# A Helical Minibinder for Archaeal Transcription Factor E

Target sequence, from archaeal transcription factor E: MAVIEEVIHRAYLNKLVGEEGLRIVECIPEEEITDERLAELTGISLNTVRRTLYLLYEHRLAIYRRKRDPDSGWLTYLWQLCPENFDKALQSEAKRLLRKLEERLAYEKENIFYACTEGCARFIFDEASDANFVCPFCQGSLEYMENAKVVEAIERQITDLKACV

Starting binder, 65 residues: DFAERFARQYEYALRSGDERAVIAAYAEFYAEARREGNPKFVLMTFLLRDFLLDEIEERRRRRRR

Co-folded model of the target and the binder:
């Protein structure tokens, strides 16, 4: 389980902040840190570090507080991770995935599909009709293609995913 | 066992950029997660597939442009 969680956490963070951003996140210590110190530690530009931190903040994976220097009046932003919110972030991704599956299901139910025997691509009726039922890739005939098994598989996945959210 | 196979398949799929490998690994792990009746494993399998496919597509876009 712990190994699987590490894989998913890294994959999610890579999706959220990119490869360079992931390197930044891996260098964030347990204590508070400034964006400037983090740029120094990673060798990555301050602009990239700031963008990464703000993305984390928008997704509730980081917070900051302001500290005013009593002598100069300058504001310093001190950042820290909120790893406790990671499960909530994954839950949000699961809800997004559920919406994607429901949209895919609707598309599969609302259309009639055609394909050539070579399997180059699937075409809905309007596309197949516009191509005079000839595959633009292999020149083979486009024939009606049942998608009942695809619909059933998507419905099963939606049921399973709803039990998890 | 399951976790080690899962992590190994993730690394292979990411390194190879092979969408077919991702789909095959997903089908195997999804079937196993359903057999165990563990909702957390099911959820993690769905998320990993989605994240991996998105990453492979993103790497392909970067190479083309």
């Amino acid at each position: 389980m712990a190994v699987i969680e590490e894989v998913i956490h890294r994959a999610y963070l890579n999706k959220l902040v990119g490869e360079e951003g992931l390197r930044i996140v891996e260098c964030i210590p347990e204590e508070e840190i400034t964006d400037e110190r983090l740029a120094e530690l990673t060798g990555i530009s301050l602009n990239t570090v700031r963008r990464t931190l703000y993305l984390l903040y928008e997704h509730r994976l980081a917070i900051y507080r302001r500290k005013r220097d009593p002598d100069s009046g300058w504001l310093t932003y001190l950042w820290q991770l909120c790893p406790e919110n990671f499960d909530k972030a994954l839950q949000s991704e699961a809800k997004r995935l559920l919406r994607k599956l429901e949209e895919r299901l609707a598309y599969e139910k609302e259309n009639i599909f055609y394909a050539c025997t070579e399997g180059c691509a699937r075409f809905i009726f309007d596309e197949a009709s516009d191509a005079n039922f000839v595959c633009p890739f292999c020149q083979g005939s486009l024939e009606y293609m049942e998608n009942a098994k695809v619909v059933e598989a998507i419905e099963r996945q939606i049921t399973d995913l709803k039990a998890c959210v | 066992d399951f976790a080690e196979r899962f992590a190994r398949q993730y690394e292979y799929a990411l390194r190879s950029g092979d969408e077919r490998a991702v789909i095959a690994a997903y089908a195997e792990f999804y079937a196993e997660a359903r057999r165990e009746g563990n909702p957390k494993f099911v959820l993690m399998t769905f998320l990993l597939r989605d994240f991996l496919l998105d990453e492979i597509e993103e790497r392909r876009r970067r190479r083309r442009r």

The site was almost entirely helical. The target presented nonpolar side chains from its N-terminal helix (Ile4, Val7, Ile8, Ala11), a middle stretch (Leu90, Ala94, Leu97) and its C-terminal end (Leu161, Cys164), bordered by charged residues such as Lys15, Glu19, Arg96, Lys100 and Asp160. The binder's third helix lay across this surface, flanked by its first and second.

All structures and binding effects described here came from computation rather than measurement. Each design was made from, and compared with, the best one so far, called the incumbent.

## The second and third helices

The first design changed binder alanine 24 to arginine, at a second-helix position with no lasting target contact. The binder was then predicted to hold the target more loosely than the starting design did. Arg24 made no lasting contact either, so the interface offered no explanation.

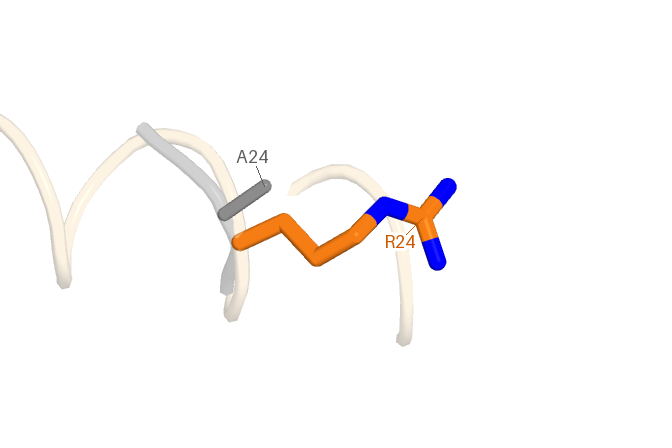
Binder alanine 24 to arginine, with the old side chain gray and the new one orange; target residues, blue in these close-ups, are too distant to appear here. Each close-up shows one of several predicted models, with close polar atoms joined by dashes; a bond that most other predictions lack is treated as absent in the text.

The next design combined tyrosine 30 to valine with phenylalanine 51 to histidine. Tyr30 had hydrogen-bonded to target Asp160, while Phe51, in the third helix, had rested against target Ile8, Ala11, Tyr12, Lys15, Leu90 and Glu93. Together the replacements severely impaired predicted binding, and no reliable bound arrangement emerged. Valine could not supply the hydrogen bond, and histidine was polar for a largely nonpolar patch, so either might have been responsible.

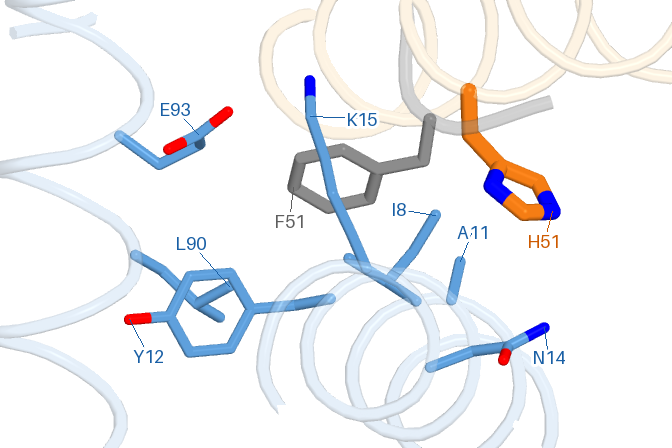
Binder phenylalanine 51 to histidine, with target Ile8, Ala11, Tyr12, Lys15, Leu90 and Glu93.

Leucine 47 to tryptophan was paired with arginine 49 to asparagine, both in the third helix. Leu47 had nestled against target Leu90, Glu93 and Ala94, whereas Arg49 had only grazed target Gln157. Against the incumbent, this variant lost heavily on predicted affinity and could not be placed on the target with confidence. Crowding by the bulky tryptophan was a plausible cause, although it was never tested alone.

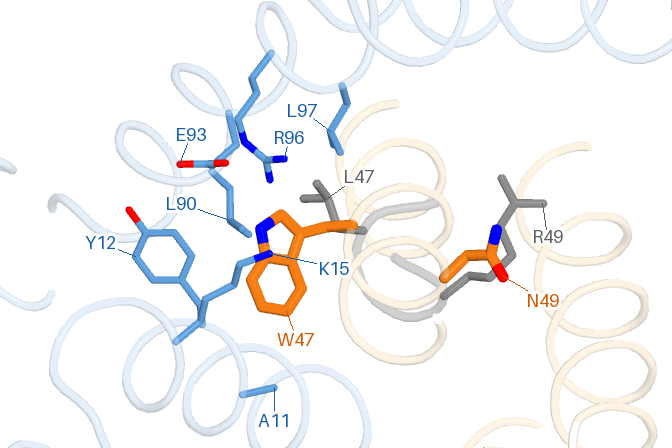
Binder leucine 47 to tryptophan and arginine 49 to asparagine, with target residues including Leu90, Glu93, Arg96 and Leu97.

Arginine 20 to glutamate reversed a charge on the second helix, clear of the target. When it was modeled, the complex was essentially unaffected. Glu20 also stayed clear, which probably explained the tolerance, though binder Phe46 picked up a contact with target Leu97.

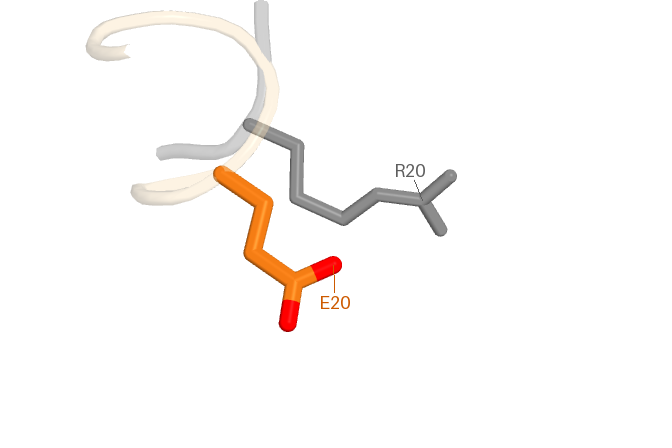
Binder arginine 20 to glutamate, with no target residue near enough to draw.

Aspartate 54 to glutamate lengthened a third-helix side chain that had formed a salt bridge with target Lys15. The binder was expected to hold on about as tightly as the incumbent. Glu54 paired with target Arg96 and Lys100 instead, apparently an even trade within a basic cluster.

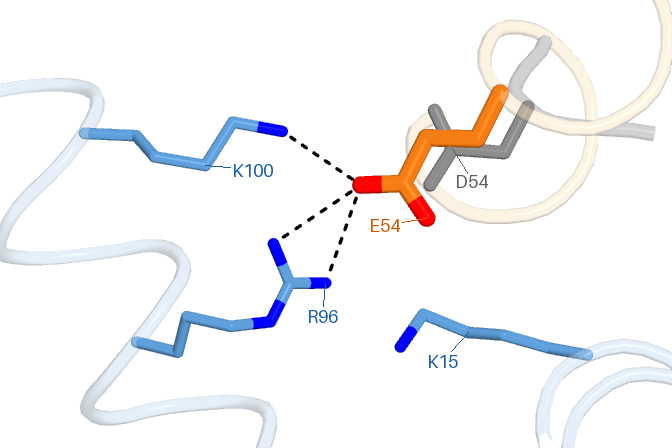
Binder aspartate 54 to glutamate, with target Lys15, Arg96 and Lys100.

## Contacts at the target's two ends

Methionine 44 to tyrosine altered a third-helix residue lying against target Met1, Ile4, Glu5 and Ile8. The replacement improved predicted binding, and this design became the incumbent. Tyr44 gave up Met1 but kept the others, and binder Phe46 reached target Leu97. A broad, rigid ring may have covered the target helix better than flexible methionine.

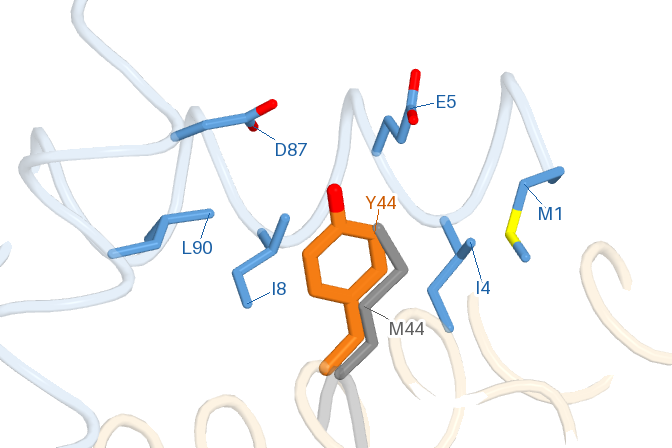
Binder methionine 44 to tyrosine, with target residues including Met1, Ile4, Glu5 and Ile8.

On this background, asparagine 38 to aspartate accompanied phenylalanine 51 to isoleucine. Asn38, in a loop, had brushed target Met1, and Phe51 had spanned target Ile8, Ala11, Tyr12, Lys15 and Glu93. The variant lost to the incumbent on computed affinity. Asp38 remained marginal, while Ile51 fell short of Ile8 and Glu93, suggesting an underfilled patch. Binder Glu55 also lost its hydrogen bond to target Asn14.

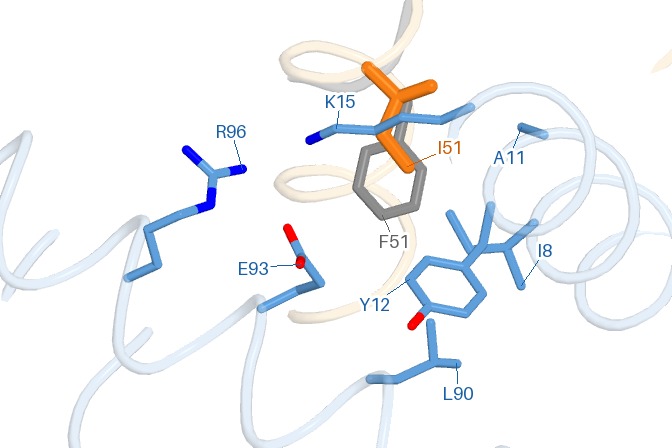
Binder phenylalanine 51 to isoleucine, with target residues including Ile8, Ala11, Tyr12, Lys15 and Glu93.

Tyrosine 10 to phenylalanine came with phenylalanine 46 to tryptophan. Tyr10, in the first helix, had touched target Val7 and Ala11, and Phe46 had sat among target Leu97, Gln157, Asp160 and Leu161. The modeled complex was destabilized. Phe10 disengaged, Trp46 retained only Gln157 and Leu161, and binder Arg34 left target Arg156. A new salt bridge from binder Glu11 to target Arg10 apparently could not offset the lost packing.

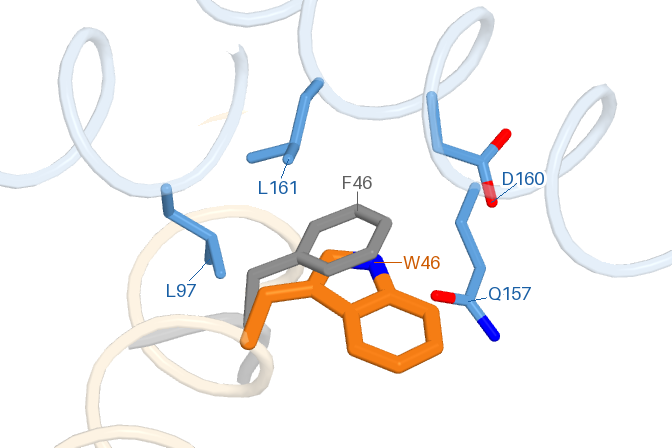
Binder phenylalanine 46 to tryptophan, with target Leu97, Gln157, Asp160 and Leu161.

Phenylalanine 6 to tyrosine was combined with lysine 40 to glycine. Phe6, in the first helix, had leaned on target Ile4, and Lys40, early in the third, had formed a salt bridge with target Glu5. The predicted hold was looser than the incumbent's. Tyr6 preserved its contact, but Gly40 made none. The missing charge pair or glycine's low helix propensity could have mattered, though the added hydroxyl was not ruled out.

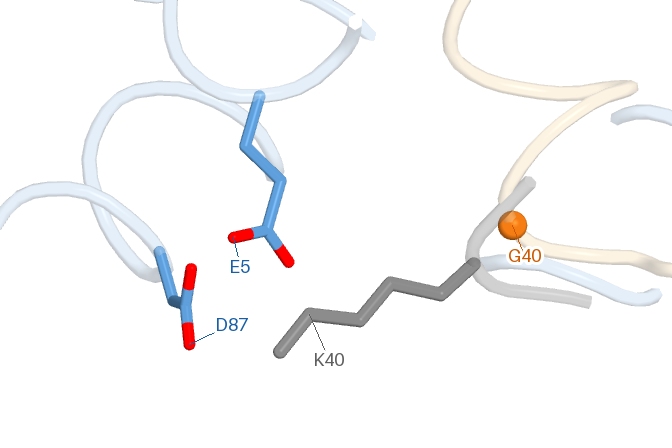
Binder lysine 40 to glycine, with target Glu5 and Asp87.

Alanine 3 to glutamate was joined by tyrosine 26 to phenylalanine. Ala3, in the first helix, had touched target Ile4, while Tyr26, in the second, had skimmed target Gln157. The pair had no appreciable effect on predicted binding. Glu3 kept Ile4 and hydrogen-bonded to the backbone of target Val3, Phe26 withdrew, and binder Phe41 lost target Met1. These peripheral changes may have balanced out.

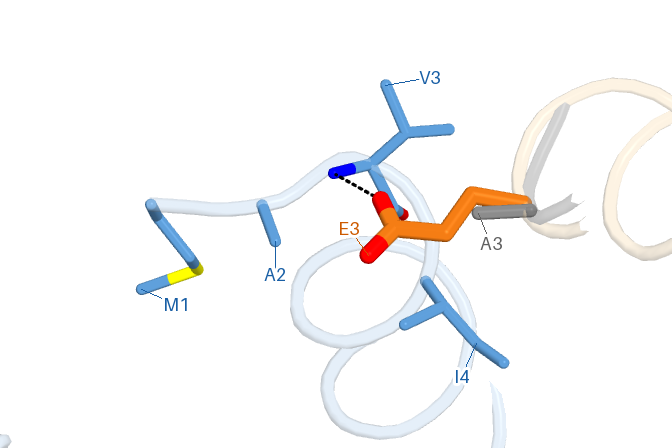
Binder alanine 3 to glutamate, with target Met1, Ala2, Val3 and Ile4.

## The patch around target Ala11 and its surroundings

Another design combined tyrosine 44 to phenylalanine with phenylalanine 51 to histidine. Tyr44 had covered target Ile4, Glu5 and Ile8, and Phe51 the adjoining patch around target Ala11. The variant lost by a wide margin on predicted affinity, yielding no dependable complex. Both designs containing His51 had now behaved this way, which cast suspicion on the polar ring without isolating it.

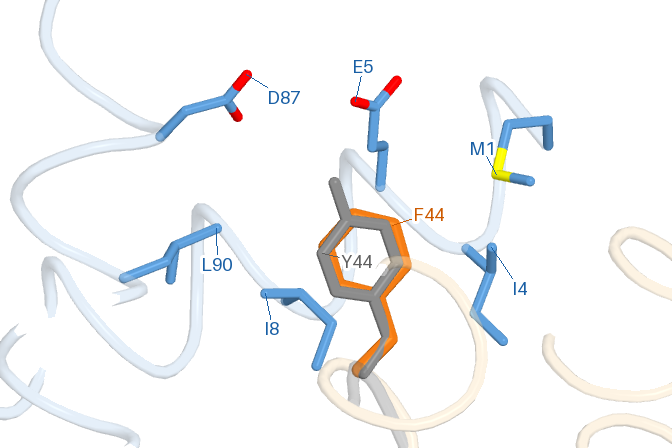
Binder tyrosine 44 to phenylalanine, with target residues including Ile4, Glu5 and Ile8.

Serine 16 to glutamate, at a first-helix position away from the target, was tried with phenylalanine 51 to isoleucine, which again removed the ring from the Ala11 patch. In the model, the complex was destabilized. Glu16 made no lasting contact, and Ile51 reached only target Ala11 and Lys15. Binder Glu55 and Arg59 lost their bonds to target Asn14 and Glu19, respectively, so this whole edge may have loosened.

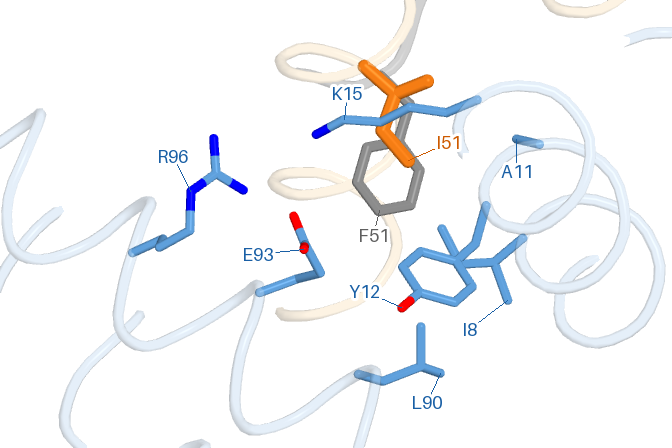
Binder phenylalanine 51 to isoleucine, with target residues including Ala11, Tyr12 and Lys15.

Phenylalanine 51 to isoleucine was then made alone, at the residue that had bridged target Ile8 and Glu93. The binder was predicted to hold on more loosely than the incumbent. Ile51 touched target Ala11, Tyr12 and Lys15 but neither Ile8 nor Glu93, and binder Leu47 also lost Ile8. This replacement thus carried a cost of its own, probably because the shorter, branched side chain covered less surface.

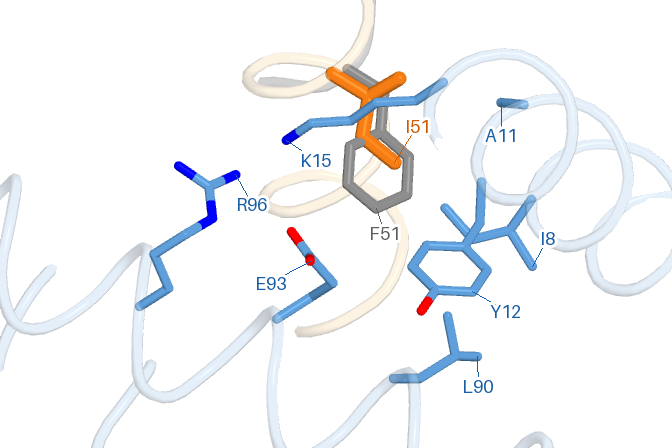
Binder phenylalanine 51 to isoleucine as a single replacement, with target residues including Ile8, Ala11 and Glu93.

Alanine 3 to glycine removed the methyl group that had touched target Ile4. It left predicted binding about the same. Gly3 only brushed target Val3 and Ile4, implying that the methyl had contributed little.

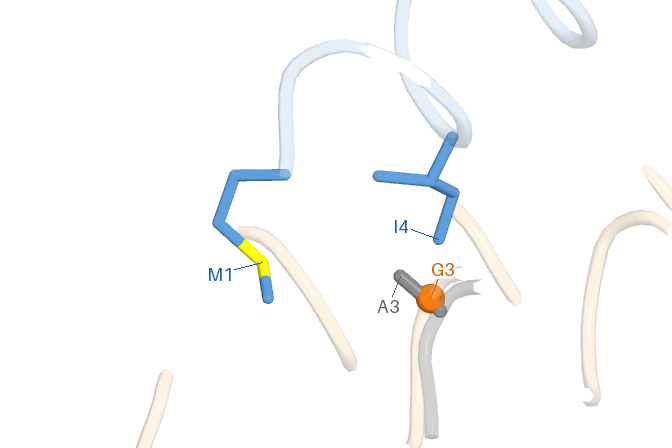
Binder alanine 3 to glycine, with target Met1 and Ile4.

Aspartate 54 to glutamate returned on the Tyr44 background, where Asp54 had paired with target Lys15 and Lys100. The variant tied with the incumbent on computed affinity. Glu54 kept both partners and added target Arg96, while binder Phe46 lost target Leu97. Either acid seemed adequate among these flexible basic side chains.

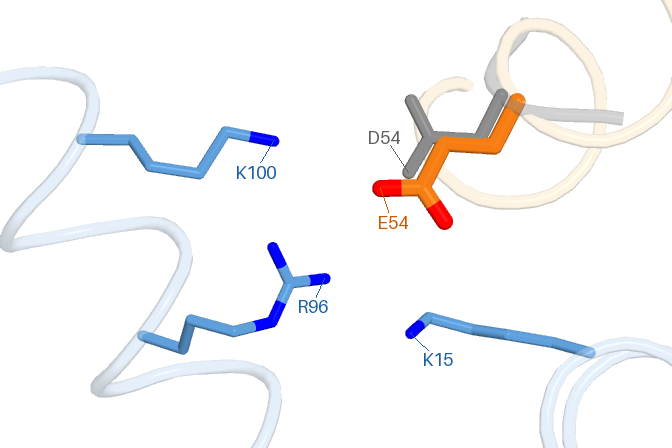
Binder aspartate 54 to glutamate, with target Lys15, Arg96 and Lys100.

Leucine 14 to tyrosine was combined with phenylalanine 51 to isoleucine. Leu14, in the first helix, had made no lasting target contact, whereas Phe51 still occupied the Ala11 patch. The modeled complex was stabilized, and the new incumbent carried both replacements.

Tyr14 lay against target Asn14 and Glu19 and hydrogen-bonded to both, while Ile51 kept its reduced footprint. Binder Glu55 lost its bond to Asn14 but also its unfavorable closeness to Glu19. Elsewhere, binder Phe6 replaced Leu48 against target Val7, and binder Glu11 paired with target Arg10. Because Ile51 alone had been detrimental on the same background, the gain most likely came from Tyr14, whose ring and hydroxyl suited this polar rim.

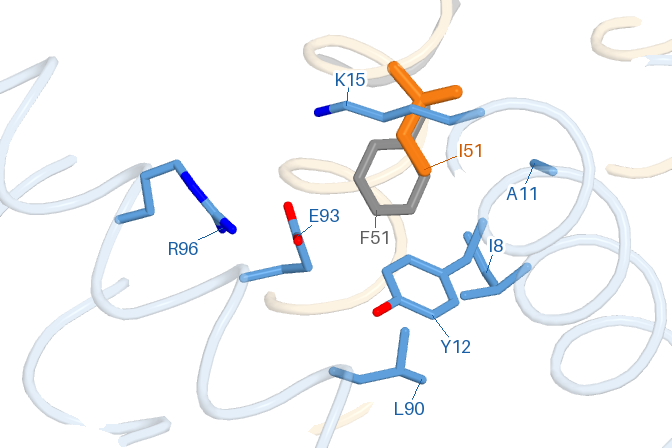
Binder phenylalanine 51 to isoleucine, with target residues including Ala11, Tyr12 and Lys15.

## The target's N-terminus and the Asp160 flank

Alanine 3 to glycine was next paired with phenylalanine 41 to isoleucine. Ala3 had touched target Val3 and Ile4, and Phe41, in the third helix, target Met1 and Ile4. The binder was predicted to hold on more tightly than the incumbent, which it replaced. Gly3 barely reached its partners and Ile41 kept both of its own, so the contacts did not explain the gain. The earlier neutrality of Gly3 hinted at Ile41, but that test had used a different background.

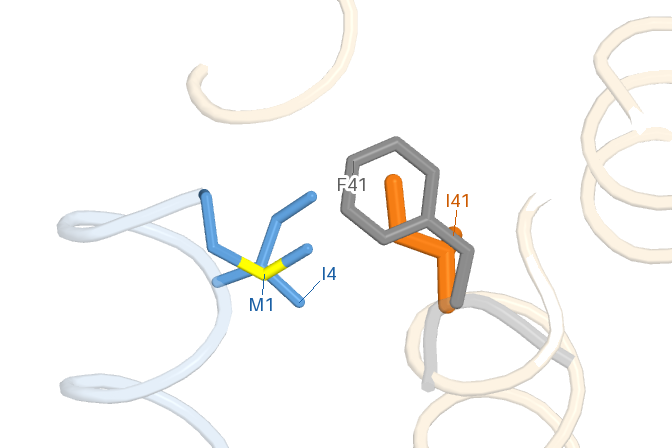
Binder phenylalanine 41 to isoleucine, with target Met1 and Ile4.

Tyrosine 30 to isoleucine was introduced with lysine 40 to arginine. Tyr30 had rested on target Gln157 and Asp160, hydrogen-bonding to the latter, while Lys40 now only grazed target Met1, Glu5 and Asp87. The replacements impaired predicted binding. Arg40 formed salt bridges with Glu5 and Asp87, and binder Val42 met target Cys164. However, Ile30 made no lasting contact, and binder Arg34 stopped packing against target Arg156 and Asp160. Losses on that flank probably outweighed the gains.

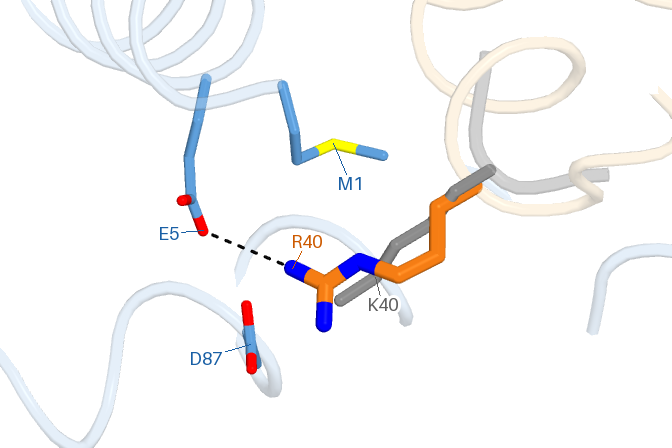
Binder lysine 40 to arginine, with target Met1, Glu5 and Asp87.

## The interface as a whole

The best design carried Gly3, Tyr14, Ile41, Tyr44 and Ile51. Its interface was modeled with confidence, and it was predicted to bind far better than the starting binder.

Final sequence: DFGERFARQYEYAYRSGDERAVIAAYAEFYAEARREGNPKIVLYTFLLRDILLDEIEERRRRRRR

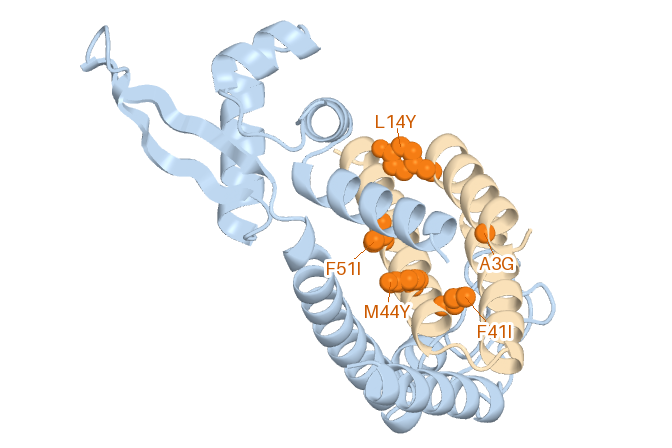
The final complex, with the target pale blue, the binder pale orange and side chains that differ from the start as orange spheres.

The predictions favored a well-fitted nonpolar core along the binder's third helix. Tyr44 covered target Ile4 and Ile8 and, in the final model, hydrogen-bonded to target Glu5. Phe46 and Leu47 met the leucine-rich surface around target Leu90, Leu97 and Leu161, and designs placing tryptophan at either position fared worse. Position 51 called for a large hydrophobic side chain: phenylalanine outperformed isoleucine in direct comparison, even though isoleucine was carried forward, and both histidine designs fared far worse.

At the rim, the predictions favored binder tyrosines at position 14, facing target Asn14 and Glu19, and position 30, facing target Asp160. Binder Phe6, Tyr10 and Ile41 lined the target's N-terminal helix, while Asp50 and either acid at 54 complemented the basic cluster of target Lys15, Arg96 and Lys100. Binder positions 3 and 20 were tolerant. Though inferred from paired replacements, the changes to avoid were extra bulk at 46 or 47, a polar ring at 51, glycine at 40 and a branched aliphatic residue in place of Tyr30.